# Nanobody edits against a lasso peptide biosynthesis B2 protein

The starting design is a nanobody (VHH) whose three binding loops rest on the lasso peptide biosynthesis B2 protein from Sphingomonadales.

Target sequence: MLARPFNVIRKLLGGARWAFEATIMLAAARFLIKFVPFRYWRKWLGDVAESSGPFHQNEKLDPDRARFVGIWVRRAAGKVPFDAVCLPQAMAGRWMLKRRGLAGRITIGARANDDDRNALFHAWLMHGDQCLTGQHERDTYKAFVRSEPQS

Starting design: EVQLVESGGGLVQAGDSLRLSCTASGRTDDIFATAWFRQAPGKEREFVSVILWISGHADYADSVRGRFSISADSAKNTVYLQMNSLKPEDTAVYYCAVYTGFRFDGGRLRPTANHWGQGTQVTVSS

The two are predicted to dock like this:
């Protein structure tokens, strides 16, 4: 009797720890975006992490653990009392992956928005070929093509 | 604050090429992205192209995709718009704008276009 309820309780407590971590990371990301000038955190957007040799040397692919990170970030984002949309989710997920030694890359896409004649930006988090956050809108955005410097 | 100077506009023939420049000065280290917009007489302003400073990644409106190319030279704080195979429909005043802030709107990340240039005229004759 006790073993079955105890195993359920242990799974619930494990989920609570993941939810707490994701909530803290989302809050930290939201704080940086809202209150810290972009110049101080710009390097944490995808391309810096992708091109950083030391981080890539120690980061592993583990699709199951990475998917779990994505699940908990998205769940927490739906419950926090602040806007935790594409960029905070990608940043929070990237930090959770890094804490576990797992590879992660934030990708930013853009498209024209005819409604207000402006650019719309979207961010998503990749783990290898797997999209962890932001996949819902990814297909409506084109990933930026790297431009060649001109002389 | 950020100041923008566009240059490179002019009168050209259909099929010609033209290169616009947008040079930023002042507080340029907070620029997230630079975009080009255009406004033809009697029409609303429309998006042309955008480039992210942090990565050099770019995107284009469908009407110019494959003909226009955007690039950045961070050493000169300058963004270029190379316009090839110009058409009379491309006739407009071209504006550059920079994005230095972020706003969440309808669940989307929207950098705020905070600073605009004065515009440069491009006229394409048939």

Numbering is sequential along each chain and follows no antibody scheme. In CDR1, binder D30 forms a salt bridge with target R39, while in CDR2, L52 lies against target strand residues I108 and F121. CDR3 sets F102 against target F38 and W41, fits F104 among target R30, I33, D83, V85 and P88, and runs past target L120 and F121.

Structures and outcomes alike are computed rather than measured, with each effect drawn from comparing predicted interfaces. Every variant is built on the best design so far, called the parent sequence, and compared with it.

## The three loops around target F38 and F121

With D30V+A33V+F104E+R110S, predicted binding suffers greatly. No reliable pose emerges, so only the former contacts can be interpreted. The edits remove the charges that paired binder D30 with target R39 and binder R110 with target D116. They also put a carboxylate at a largely nonpolar site beside target D83, which is probably unfavorable.

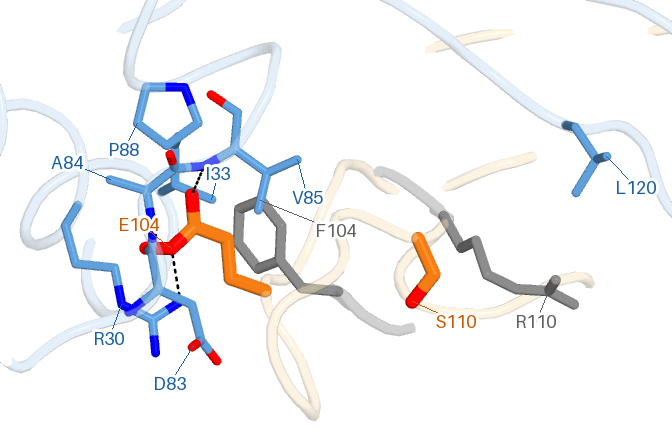
F104E and R110S near target I33, D83, V85 and L120, with old side chains in gray, new ones in orange and target residues in blue. Throughout, dashed lines are the polar contacts of just the one model drawn; only those that persist from model to model count as bonds in the text.

In the predictions, F32V+L52N+H57S+T112S appears to boost binding, and the variant becomes the parent sequence. Binder V32 still meets target F38 and F121, but N52 only grazes target I108 and G109, and S57 gives up target F144. Elsewhere, binder F102 gains target F121, and binder Y99 and P111 gain target A119. Closer CDR3 packing may outweigh the losses, though no single edit can be credited.

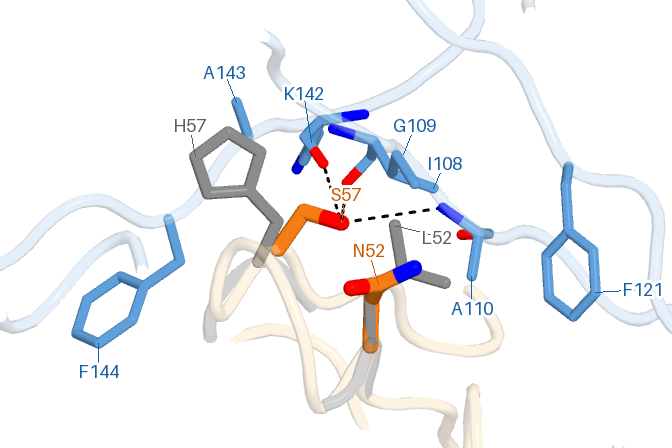
H57S and L52N near target I108, F121 and F144, with the old binder laid onto the new pose.

F102V+P111M is expected to weaken the complex considerably. Binder F102 had spanned target F38, W41, L87 and F121, whereas valine only brushes target I33 and L87. M111 loses the packing that proline made on target A119 and F121, and the pose shifts. Valine is plausibly too small to fill the aromatic site.

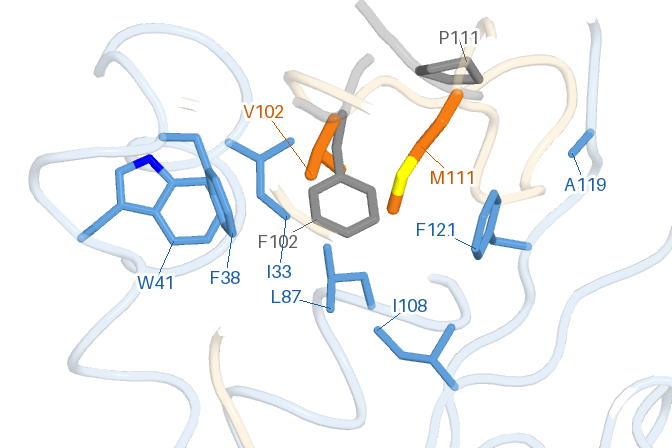
F102V and P111M with target F38, W41, L87, A119 and F121.

Carrying I54T+G56L+D59Y+F102E, the binder is predicted to bind far worse than the parent sequence. It has no dependable placement. Binder I54 had rested on target F38, L45 and I108, so I54T and F102E both bring polar groups to a hydrophobic surface, a likely cost. Binder G56 and D59 had little or no contact to lose.

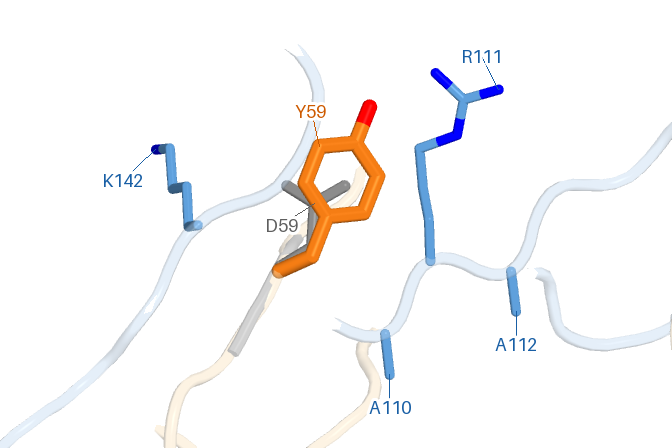
D59Y near target R111, A112 and K142, with the variant laid onto the earlier design's pose.

The R27Y+S57G+A58S+P111V form of the binder grips the target much less tightly in the model. Binder R27 had packed against target R39 despite their like charges, and P111 against target A119 and F121, while S57 and A58 scarcely reached the target. Without a trustworthy new pose, the contacts do not identify the cause.

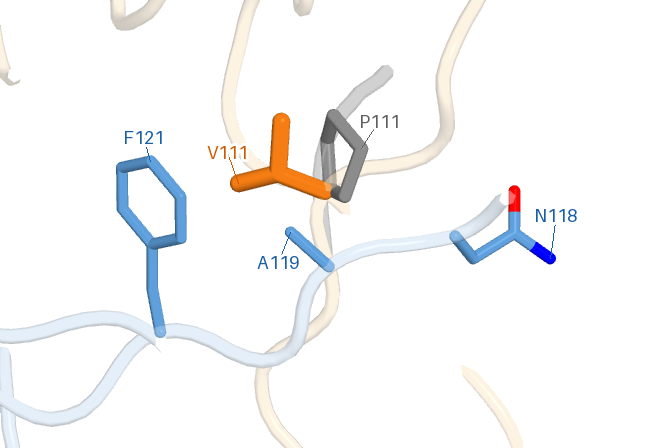
P111V beside target N118, A119 and F121.

As for D30Y+L109W, computed binding falls sharply. Binder Y30 trades the salt bridge and hydrogen bond with target R39 for packing on target V36 and P37. Binder L109 had packed on target C86, L87 and F121 and shared a backbone hydrogen bond with F121, but W109 makes no lasting contact. The pose shifts, consistent with two anchors being released together.

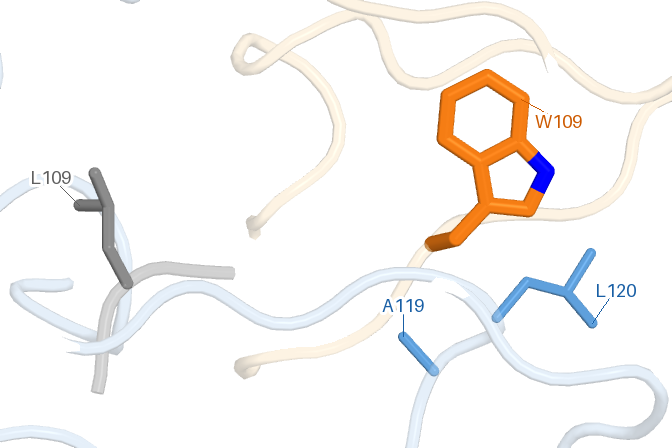
L109W near target A119 and L120, with the old binder laid onto the new pose.

## CDR2 and the target strands

According to the model, N52D+S55D+D59N+F102Y appears to compromise binding severely. In a shifted pose, binder D52 meets target F144, N59 meets target K142 and A143, and D55 skims target R146. Binder Y102 keeps target F38, L87 and F121 but loses W41. The added CDR2 contacts apparently do not make up for leaving the earlier arrangement.

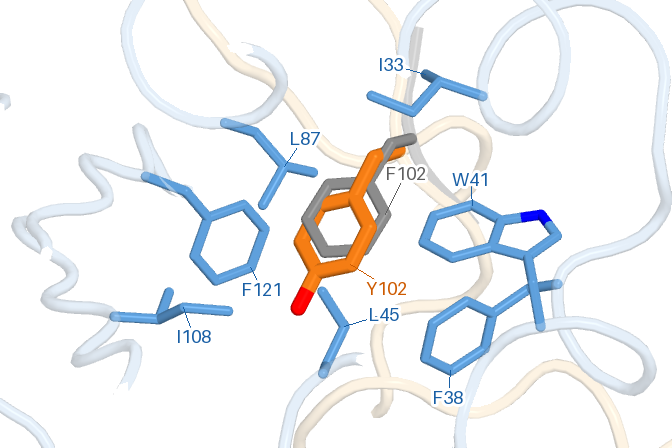
F102Y among target F38, W41, L87, I108 and F121.

D30E+S57Y+F102L is expected to weaken the complex. Binder E30 retains the salt bridge with target R39 but not the hydrogen bond to its backbone, suggesting that length matters as well as charge. Binder L102 keeps its aromatic neighbors but loses target L87, and Y57 gains target G109 and W124. The salt bridge from binder R110 to target D116 also disappears.

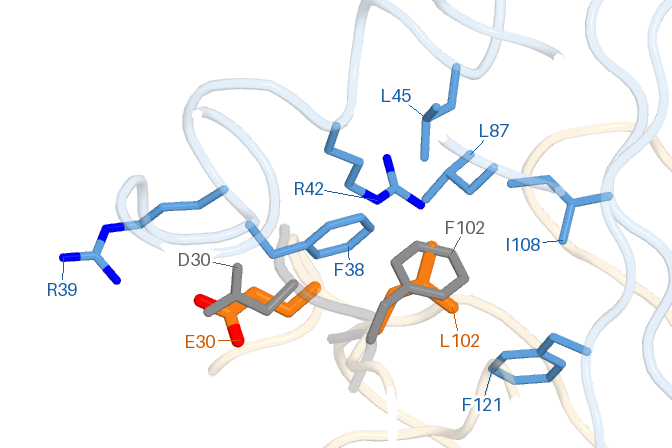
F102L and D30E with target F38, R39, L87 and F121.

With N52R+S55G+S57F+A58T, the binder is predicted to bind much worse than the parent sequence. Binder R52 and F57 both settle on target F144, and F57 also reaches target V145. G55 loses a faint contact with target I108, and T58 stays marginal. These contacts do not readily explain so large a loss.

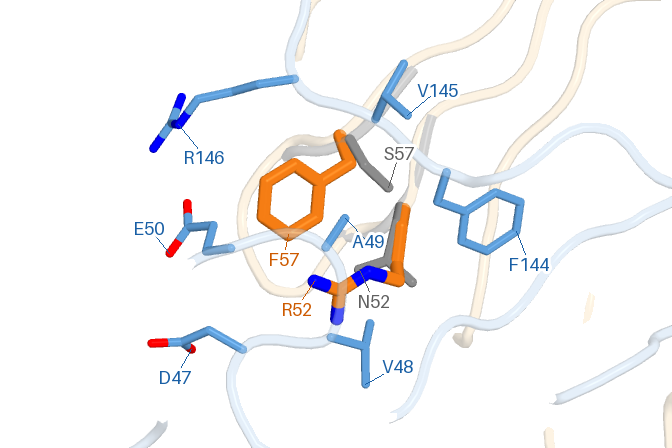
S57F and N52R near target F144 and V145, with the old binder laid onto the new pose.

## CDR3 and CDR2 along target A119 to F121

The N52L+R110Y+P111L form is modelled to grip the target more tightly, and it becomes the parent sequence. The restored binder L52 covers target I108, G109, A110 and F121. Y110 gives up the salt bridge with target D116 but packs on target N118 and L120.

Binder L111 stays against target F121 and adds a backbone hydrogen bond with target A119. Unlike proline, leucine has a backbone NH and can pair readily with a strand, which may help, although the three edits are not tested separately.

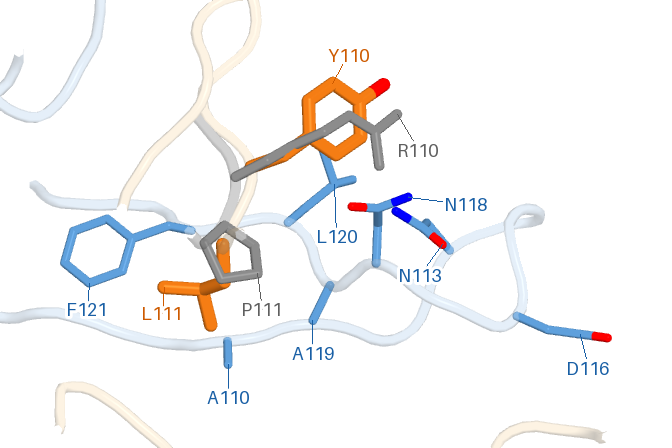
R110Y and P111L alongside target D116, N118, A119, L120 and F121.

In the case of G107K+N114D, predicted binding suffers. Binder K107 only grazes target V85, as glycine did, and binder position 114 has no stable contact in either form. Binder S55 loses its packing on target I108, but the edited sites themselves offer no clear explanation.

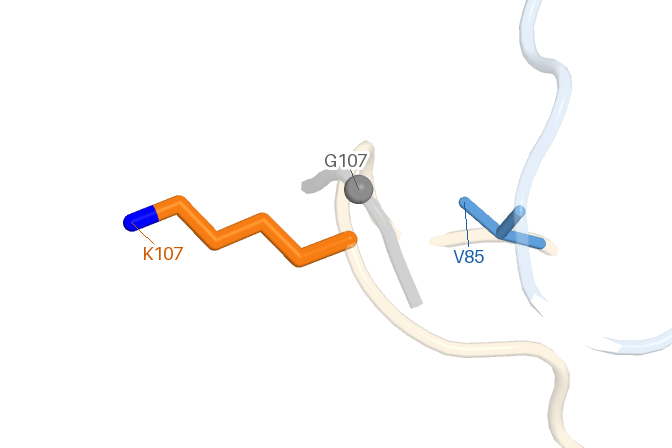
G107K next to target V85.

By the predictions, L52W+S57D+L109K appears to compromise binding heavily. No credible pose results. Tryptophan may be too bulky for the site binder L52 held against target I108 and F121, and lysine brings a charge to where L109 met nonpolar target L87 and F121. S57D also replaces a residue that hydrogen-bonded to the backbone of target A110.

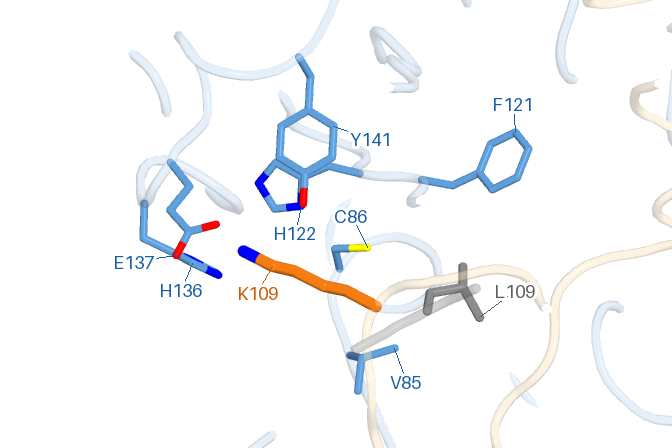
L109K near target V85, C86, F121 and H122.

S55F+D59W+R108L is expected to leave the complex far weaker. In the parent sequence, binder S55 contacts target I108 and binder R108 contacts target L120. Binder D59 lies against target R111 and F144 and hydrogen-bonds to the backbone of target A112. The variant cannot be placed reliably, so the responsible edit remains unclear.

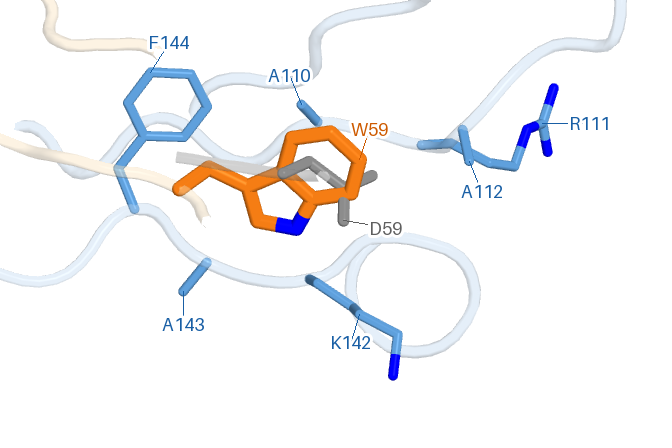
D59W with target R111, A112, K142 and F144.

Carrying D29N+L109G+L111A, the binder is computed to bind far worse than the parent sequence. Binder G109 and A111 keep their backbone hydrogen bonds with target F121 and A119, but the leucines' packing on target L87 and F121 is gone. N29 also loses a backbone hydrogen bond with target R42. The result suggests that strand pairing needs hydrophobic side chains to support it.

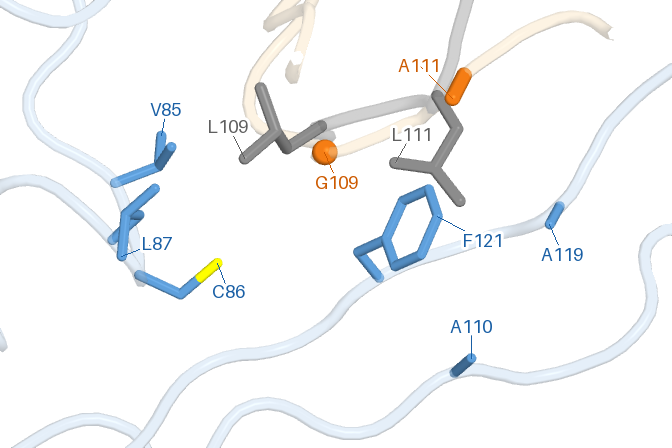
L109G and L111A against target L87, A119 and F121.

## The target loop from A112 to N118 and its surroundings

The R108K+S112T+A113V form is predicted to hold the target more tightly, and all three edits enter the parent sequence. Binder K108 preserves the contact with target L120, and the restored T112 lightly touches target N118. V113 packs against target R117, which alanine hardly reached. Fuller coverage of this loop may contribute, as may a new hydrogen bond from binder S57 to target Y141.

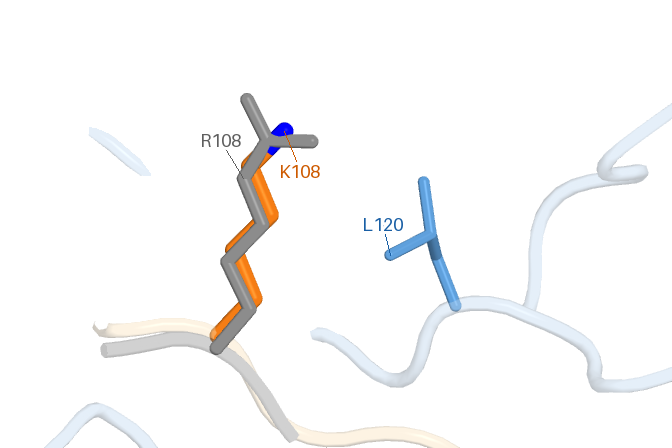
R108K beside target L120.

With D30W+L52M+S55D+S57R, modelled binding drops steeply. Binder W30 leaves target R39 for F35, V36 and P37, and the pose shifts, much as in the Y30 variant. Binder M52 loses target F121, D55 loses target V48 and I108, and R57 exchanges the hydrogen bond with target Y141 for packing around target F144. Both CDR1 and CDR2 thus appear to lose their footing.

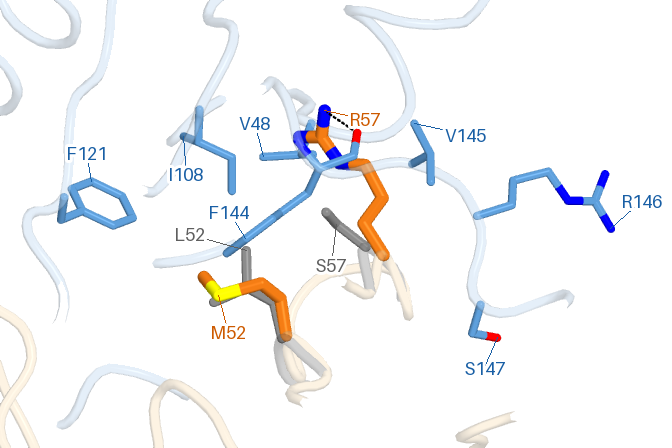
S57R and L52M near target V48, I108, F121 and F144, with the old binder laid onto the new pose.

In the model, Y99W+F104M appears to impair binding greatly. Binder Y99 had hydrogen-bonded to the backbone of target R117 and packed on target N118 and A119. Tryptophan, which lacks the hydroxyl, keeps none of these contacts. Binder M104 retains most of phenylalanine's neighbors but loses target D83, and the pose moves. Either edit could be responsible.

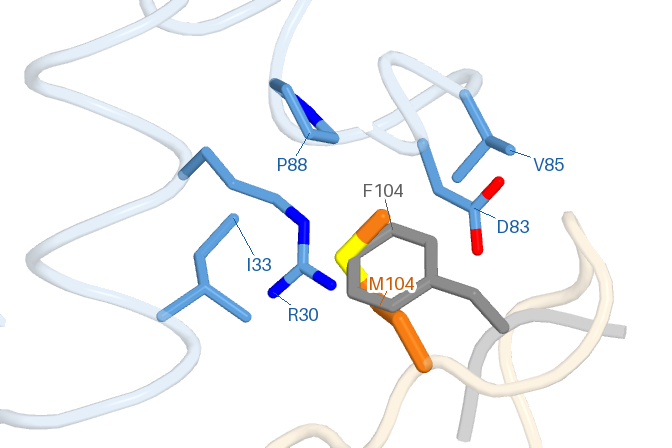
F104M among target R30, I33, D83, V85 and P88.

D59W+D105Y is expected to strengthen the complex, and the variant becomes the parent sequence. Binder W59 lies against target R111 and A112, giving up aspartate's hydrogen bond, while binder framework residue F47 gains target R117 and A119. Y105, like the aspartate it replaces, makes no persistent contact. An indole ring can pack well against arginine, but D59W also appeared in a much poorer variant, so its own contribution is uncertain.

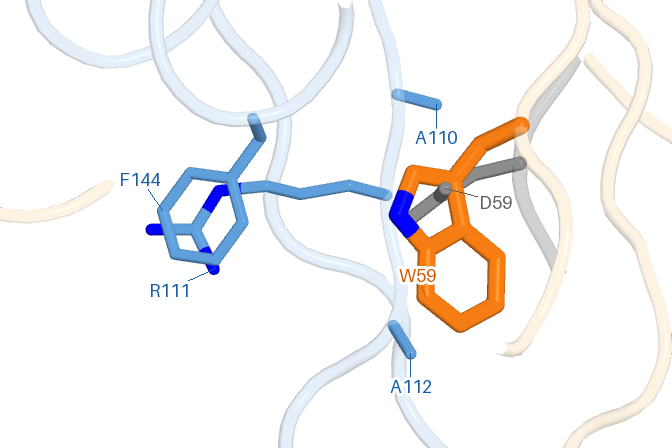
D59W with target A110, R111, A112 and F144.

## The interface as a whole

The D59W+D105Y variant is the best design overall, with a confidently modelled interface and far better predicted binding than the starting design. It differs from the start by F32V+H57S+D59W+D105Y+R108K+R110Y+P111L+A113V.

Final design: EVQLVESGGGLVQAGDSLRLSCTASGRTDDIVATAWFRQAPGKEREFVSVILWISGSAWYADSVRGRFSISADSAKNTVYLQMNSLKPEDTAVYYCAVYTGFRFYGGKLYLTVNHWGQGTQVTVSS

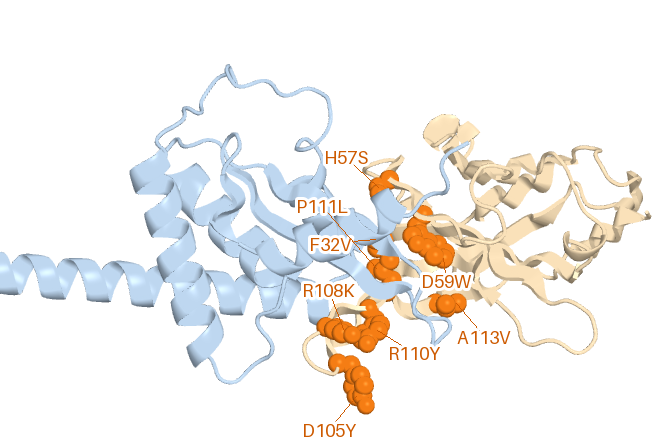
The whole final complex, with the target in pale blue, the binder in pale orange and side chains that differ from the start as orange spheres.

The predictions favor a hydrophobic core around target F121, L87 and I108, supplied by leucines at binder positions 52, 109 and 111 and phenylalanine at 102. Binder L109 and L111 also pair their backbones with the target strand, and F104 covers the neighboring patch at target I33, V85 and P88.

Around that core, they favor aspartate at binder position 30 for target R39, a small serine at 57 for target Y141, and Y99, Y110, V113 and possibly W59 along the target's A112 to N118 loop. Because the edits always come in groups, these preferences are inferences.

The predictions disfavor charged or much smaller side chains in the core, even close substitutes for the two phenylalanines, and aromatic residues at binder position 30. They also disfavor CDR2 changes that gain packing near target F144 at the expense of the central contacts.